# Mutating a minibinder against a bacterial phosphoesterase

The target, a bacterial phosphoesterase: MMRVGVISDTHLRSYDRDLAKKLAEHFKDVQMILHAGDITELSVLDMLEAPQVIAVLGNMDGFAAAQSLPAKRELKLEGFQIGLIHGYGPPNGLEERVRREFDDVDAIVFGHSHKPTNYLLNGLLYFNPGSAAGGRGHPKTVGMLTLGDSISGEIIEI

The starting minibinder: QRSFTRSEARAYARRLRSEMREFAEDGLSDEDKEWYREEAEEALEYASDEEDRRRLQEALARLLRQ

Computed backbone of the complex, before any changes:
Amino acid sequence: MMRVGVISDTHLRSYDRDLAKKLAEHFKDVQMILHAGDITELSVLDMLEAPQVIAVLGNMDGFAAAQSLPAKRELKLEGFQIGLIHGYGPPNGLEERVRREFDDVDAIVFGHSHKPTNYLLNGLLYFNPGSAAGGRGHPKTVGMLTLGDSISGEIIEI
Amino acid sequence: QRSFTRSEARAYARRLRSEMREFAEDGLSDEDKEWYREEAEEALEYASDEEDRRRLQEALARLLRQ
Repeated sequence: MMRVGVISDTHLRSYDRDLAKKLAEHFKDVQMILHAGDITELSVLDMLEAPQVIAVLGNMDGFAAAQSLPAKRELKLEGFQIGLIHGYGPPNGLEERVRREFDDVDAIVFGHSHKPTNYLLNGLLYFNPGSAAGGRGHPKTVGMLTLGDSISGEIIEI
Repeated sequence: QRSFTRSEARAYARRLRSEMREFAEDGLSDEDKEWYREEAEEALEYASDEEDRRRLQEALARLLRQ
């Protein structure tokens, strides 16, 4: 059983001690943390304590991040295929747009809308951890994926 | 809250204008129009280039009129 921390839309230009403390508590036992973009400064990833930290580029990320991060990633973890992408466009239709970016995946981890999303449709998990900064009418959240006999997600208010 | 460099703010404003133009052709719900109003207002807080501001305001006005 593997646990993966998921965070998105942090929207920070520098280290945030209070957020880092909360993240260390919620993610203390994870083997990996995924950041779905809108970071926005690469050094903010230093707040994420895990053996591996994997990120994708979001819409508001700076030029340094754009030179270092891909727009999307596909990961194979514990036999599951996971797509990681930020997303774009309006909230309506967002899941369809991110779905078109991947062929055969078991989960799509995305951000952008700041809306926590966690549902299974036709064998595919759609997972948006929401925004660690909140906004757009949504609370501050992160996510957790559990990879066991199946893949499942949990949204965590912080 | 957070700050962009001048160049980053310009890039964000220009990307947002392009996106609004693209999705306006598909017909936007009132919820989606509100989303873009919030995005545009945030982008305008950071933008200092008068031409980028003007073009973004024009794009938003056009989008909200449909």

All structures and binding outcomes here are computed predictions, and none comes from an assay.

## Round 1: D to N at position 32

Mutating D to N at position 32, in the binder's second helix, is predicted to diminish binding sharply. D32 rests against the target's P90 and N92 and hydrogen-bonds to the N92 backbone. With N, the model cannot place the binder reliably. The side chains are nearly the same shape, so the negative charge may matter.

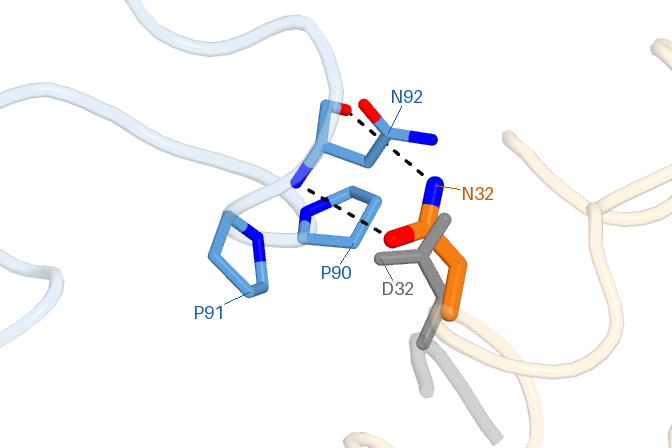
D to N at binder position 32 beside target P90, P91 and N92, with the old side chain gray, the new one orange and target residues blue. Dashes in these pictures mark polar contacts in a single prediction; a bond that most other predictions lack is treated as absent in the text.

## Round 2: S to Q at position 3

Changing S to Q at position 3 leaves predicted affinity about level. In the binder's opening loop, S3 makes a backbone hydrogen bond with target R13, whereas Q3 only grazes that residue. The bond seems to contribute little, and the parent, the best design so far, stays.

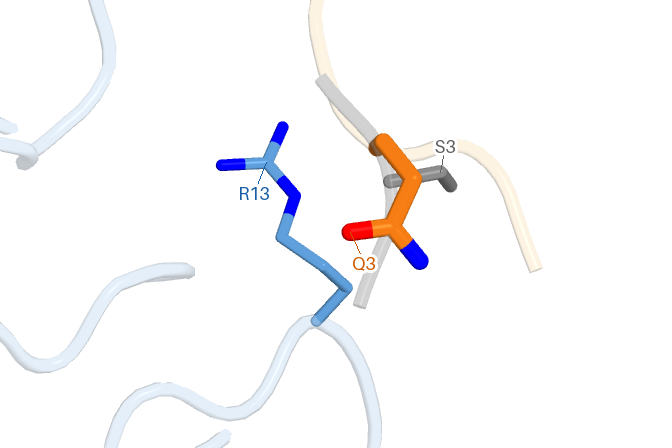
S to Q at position 3, with target R13.

## Round 3: T to R at position 5, E to L at 19, F to V at 23

With these three mutations, the design scores far below the parent. Binder T5 has no lasting target contact, but in the first helix E19 hydrogen-bonds to the backbone of target G89, and F23 lies against target Y88, G89, P90 and R97. No dependable complex emerges. Losing a hydrogen-bonding group and a broad aromatic face could both hurt, though their effects cannot be separated.

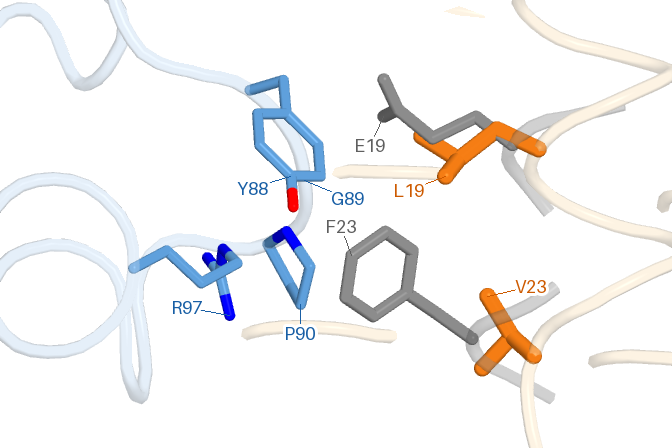
F to V at 23 and E to L at 19, overlaid on the parent's pose near target Y88, G89, P90 and R97.

## Round 4: D to L at position 32

Replacing D with L at position 32 makes the design much less likely to bind, by the model. Its placement becomes uncertain. Leucine could in principle cover target P90, but its side chain cannot hydrogen-bond to the N92 backbone, which suggests that hydrophobic contact is not enough here.

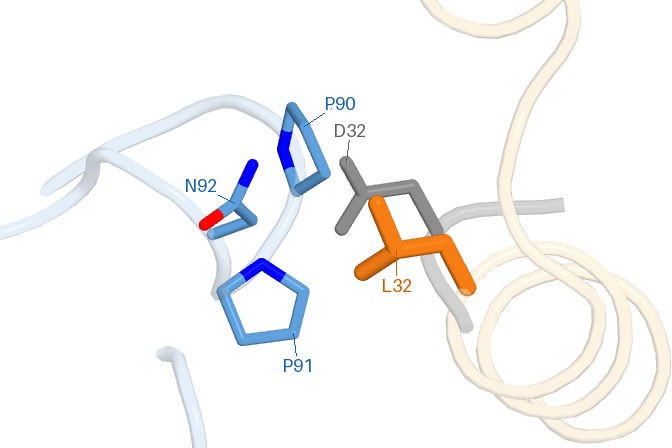
D to L at position 32, with target P90, P91 and N92.

## Round 5: E to R at position 19

Predicted affinity falls with E to R at position 19. The binder's glutamate touches target G89 and bonds to its backbone, while arginine leans on Y88 instead. A carboxylate can accept a hydrogen bond from a backbone NH and arginine's side chain cannot, a likely reason for the loss.

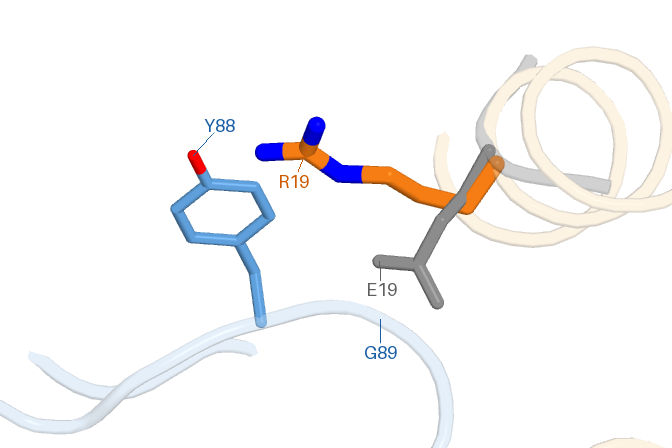
E to R at position 19, with target Y88 and G89.

## Round 6: W to F at position 35

Mutating W to F at position 35 is predicted to boost binding. Either ring, projecting from the second helix, meets target P91, H112, S113 and R136. Elsewhere, binder Y12 now touches target N59, binder L28 reaches P90, and binder E31 forms a salt bridge with K115. The smaller ring may let the binder settle more closely against these target loops. This design becomes the parent.

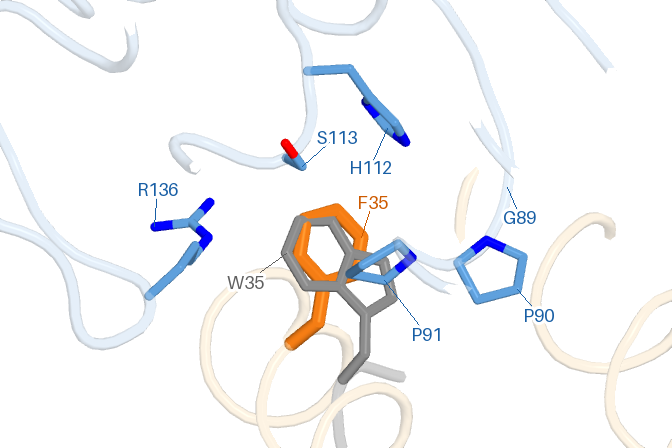
W to F at position 35, among target G89, P90, P91, H112, S113 and R136.

## Round 7: D to Q at position 32

With D to Q at position 32, predicted affinity drops steeply. In the parent, D32 still touches target P90 and bonds to the N92 backbone, but the mutant has no trustworthy pose. Glutamine is polar, yet like asparagine and leucine it lacks the charge that this site appears to prefer.

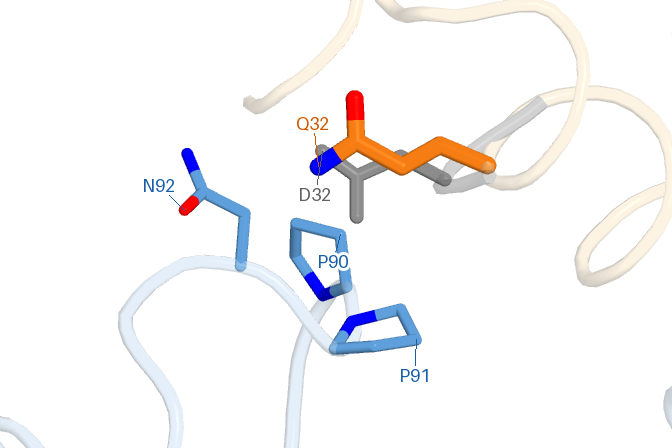
D to Q at position 32, with target P90, P91 and N92.

## Round 8: R to L at position 2, E to L at 31, E to D at 42

This trio of mutations scores below the parent. Binder R2 has a salt bridge to target E41 and a backbone hydrogen bond with R13, albeit close to R13's like charge, and binder E31 pairs with target K115. Neither leucine holds a contact. The shorter D42 keeps the salt bridge to target R136 but loses E42's hydrogen bond to H11 and its contact with M60. Binder E38 gains a salt bridge to R136, apparently too little to compensate.

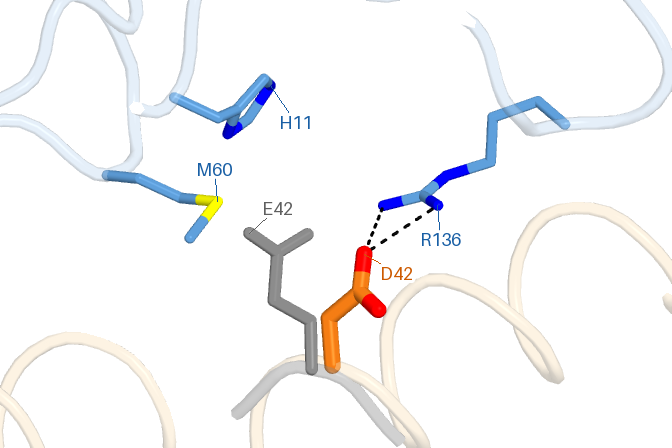
E to D at position 42, with target H11, M60 and R136.

## Round 9: R to L at position 2, E to R at 19, E to R at 39

Together, these mutations are predicted to diminish binding severely. The model finds no convincing arrangement of the two chains. R19 is already unfavorable alone, L2 cannot pair with target E41, and R39 puts a positive charge where E39 forms a salt bridge with target R136. Repulsion there may add to the damage.

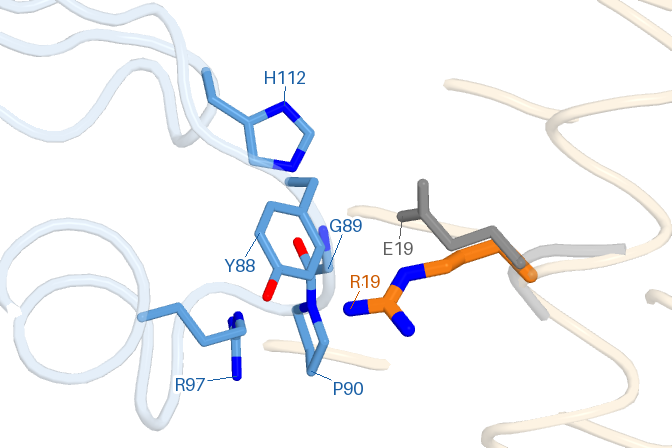
E to R at position 19, superimposed on the parent's pose with target Y88, G89, P90, R97 and H112.

## Round 10: F to Y at position 23, F to L at 35, E to S at 39

By the model, this triple mutant is far less likely to bind. Y23 adds a hydroxyl to the ring facing the target's Y88 to P90 loop, L35 removes the ring beside target P91 and H112, and S39 gives up the charge pairing with R136. The pose is unresolved, and no single mutation can be blamed.

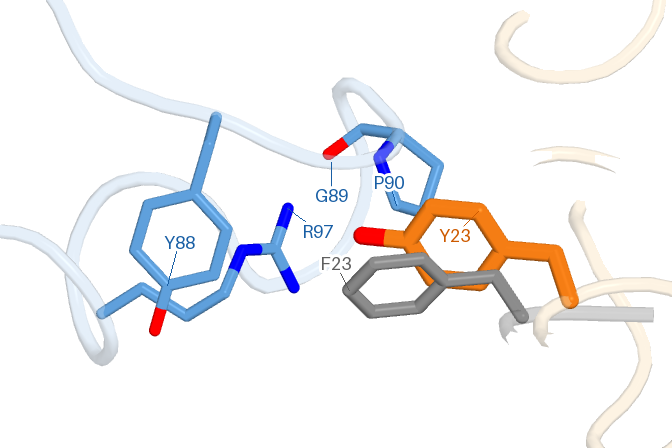
F to Y at position 23, laid onto the parent's pose beside target Y88, G89, P90 and R97.

## Round 11: L to E at position 28, E to Q at 39, E to H at 42

Predicted affinity falls a long way with these three mutations. L28, in the loop between the binder's helices, covers target P90, a nonpolar surface ill suited to glutamate. Q39 and H42 remove acids that pair with target R136, and E42 also contacts H11 and M60. Any of these changes could explain why the binder no longer docks with confidence.

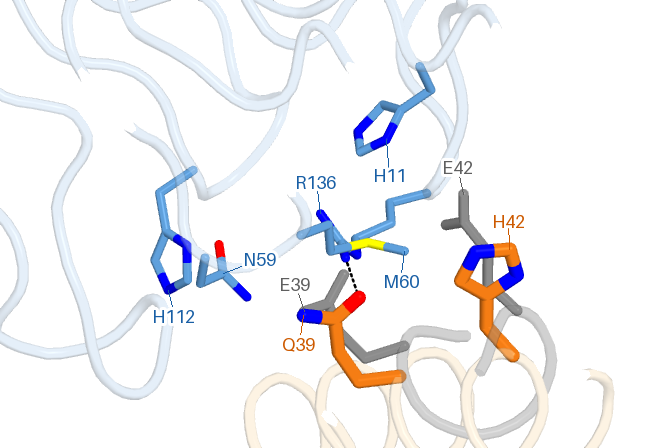
E to H at 42 and E to Q at 39, with target H11, N59, M60, H112 and R136.

## Round 12: S to A at position 7, A to V at 40, A to V at 43

The design carrying these mutations scores above the parent. In the first helix, A7 only brushes target F63, where S7 makes fuller contact. In the second, position 40 stays clear of the target, while V43 reaches M60, which A43 does not. Binder Y12 trades its contact with target N59 for hydrogen bonds to the backbone of M60 and D61. Added nonpolar cover on the methionine is a plausible benefit, but no mutation is tested alone. All three enter the new parent.

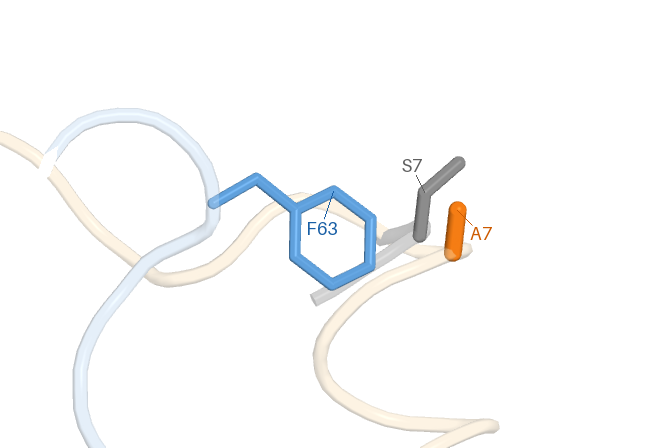
S to A at position 7, with target F63.

## Round 13: R to I at position 2, E to M at 42, Y to E at 46

This combination is predicted to diminish binding. Binder I2 touches target H11 in place of R2's backbone bond with R13. M42 keeps contact with target M60 but loses the hydrogen bond to H11 and the salt bridge to R136. E46 leaves M60, which Y46 touches, and binder F35 loses target S113. The result probably reflects losses in both polar pairing and packing.

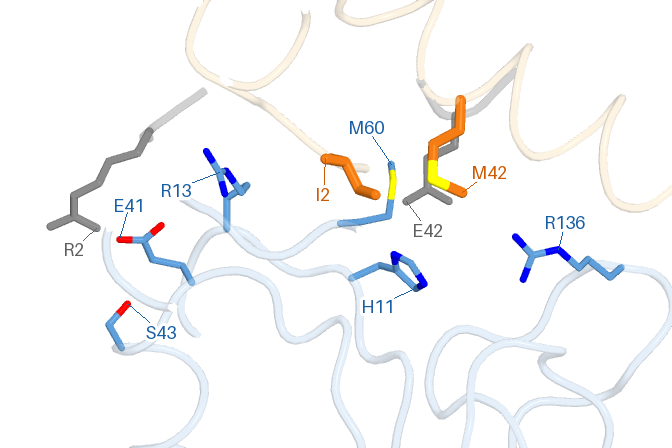
E to M at 42 and R to I at 2, with target H11, R13, E41, S43, M60 and R136.

## Round 14: F to W at position 35

Reverting F to W at position 35 scores far below the parent. Tryptophan keeps target P91 and H112 but loses S113 and R136, and the binder shifts. Its R2 moves from target R13 to H11 and M60, near the like charge of R136, while its F4 and E8 lose R13 and G62, respectively. As in round 6, the smaller ring seems to seat the whole binder better.

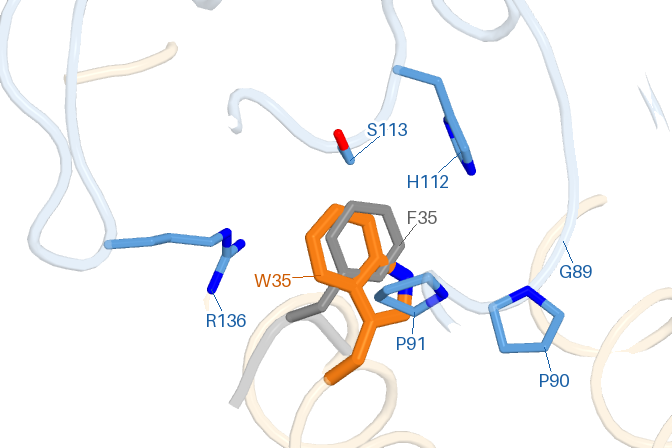
F to W at position 35, among target G89, P90, P91, H112, S113 and R136.

## Round 15: D to N at position 32

On the current parent, D to N at position 32 sends predicted affinity sharply down. N32 retains the contacts with target P90 and N92, including the backbone hydrogen bond, so the local contacts do not explain the result. The pose moves, however, bringing binder R2 near target R136 and drawing binder F4 off R13 and E8 off G62, though binder S3 gains a hydrogen bond to R13. A neutral amide may anchor the binder less firmly than a carboxylate.

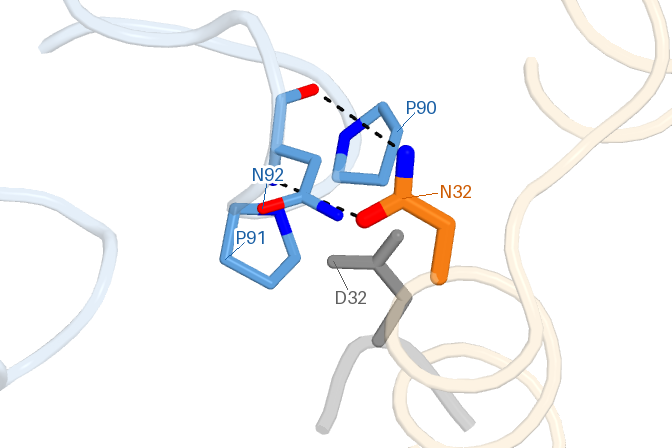
D to N at position 32, with target P90, P91 and N92.

## Round 16: Y to I at position 12

Predicted affinity rises with Y to I at position 12, in the first helix. Isoleucine keeps tyrosine's contact with target M60 but gives up its hydrogen bonds to the M60 and D61 backbone. Binder R2 also loses its bond with R13, and binder F4 leaves M60. These losses do not account for a gain, though a compact aliphatic group may simply fit the methionine better. The mutant becomes the parent.

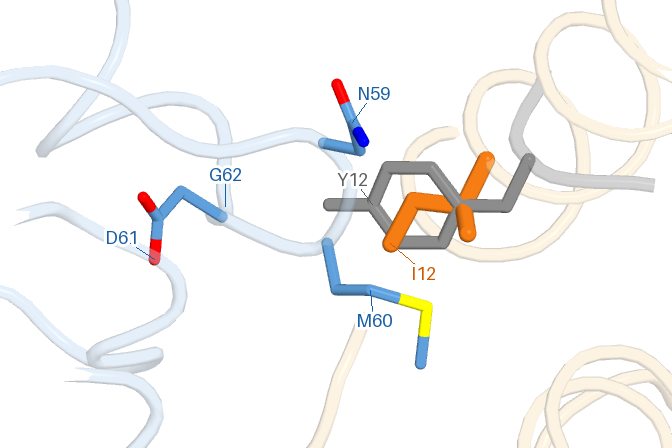
Y to I at position 12, with target N59, M60, D61 and G62.

## Round 17: D to Q at position 26

With D to Q at position 26, the design scores about the same as the parent. Neither residue, in the loop joining the binder's helices, keeps contact with the target, so the charge here seems dispensable. The mutation is not kept.

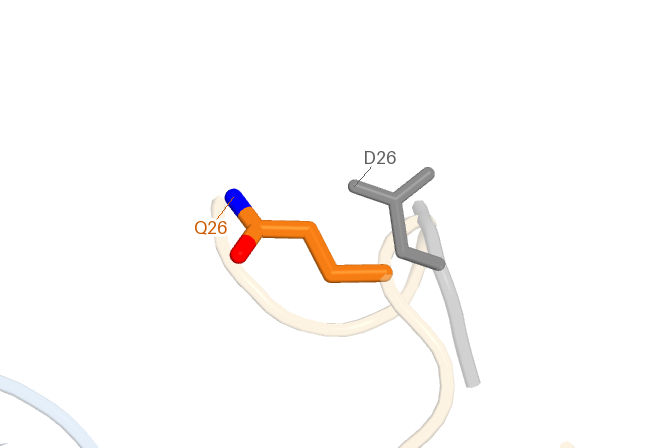
D to Q at position 26, with no target residue near enough to draw.

## Round 18: E to D at position 38

Shortening E to D at position 38 leaves predicted binding essentially unchanged. Both acids lie against target R136 from the second helix, but only glutamate hydrogen-bonds to its backbone. That bond appears to add little, and the parent is retained.

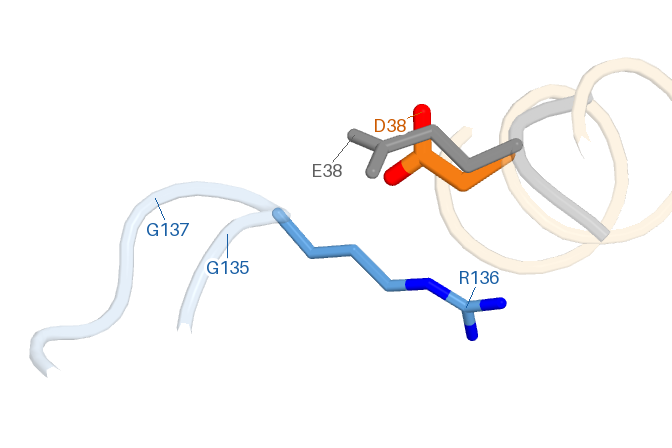
E to D at position 38, with target G135, R136 and G137.

## The best design

The design from round 16 is the best overall, with a confidently modelled interface and predicted binding far above the start. It carries S to A at position 7, Y to I at 12, W to F at 35, and A to V at both 40 and 43.

Its sequence: QRSFTRAEARAIARRLRSEMREFAEDGLSDEDKEFYREEVEEVLEYASDEEDRRRLQEALARLLRQ

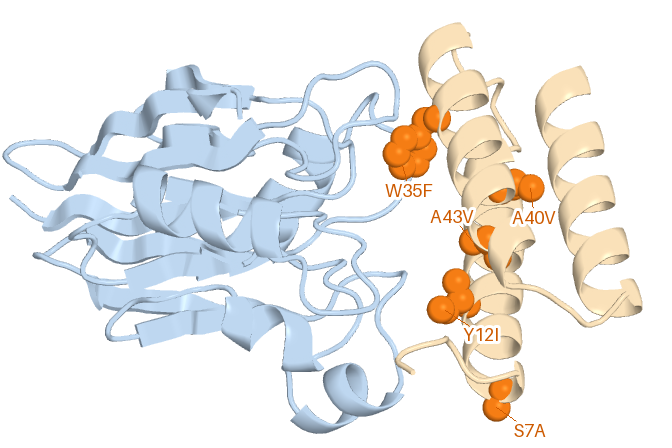
The final complex, with the target pale blue, the binder pale orange and side chains that differ from the start as orange spheres.

## What this target wants from a binder

Along the target's Y88 to N92 loop, the predictions favor short acidic D32 at the N92 backbone and E19 at the G89 backbone. Avoid N, Q or L at binder position 32, and R at 19. Binder F23, L28 and Y36 supply hydrophobic cover for target P90, although none is tested alone. At binder position 35, beside target P91 and H112, phenylalanine is preferred to the bulkier tryptophan.

Around target M60, the predictions favor nonpolar packing, with isoleucine over tyrosine at binder position 12 and perhaps valine at 43. Binder A7, E8 and A11 meet the neighboring F63.

The target's positive charges appear to call for acids: binder E39 and E42 for R136, and E31 for K115. Every design that alters these scores lower, though always with other mutations present. Binder positions 3, 26 and 38 tolerate the substitutions tried, without predicted gain.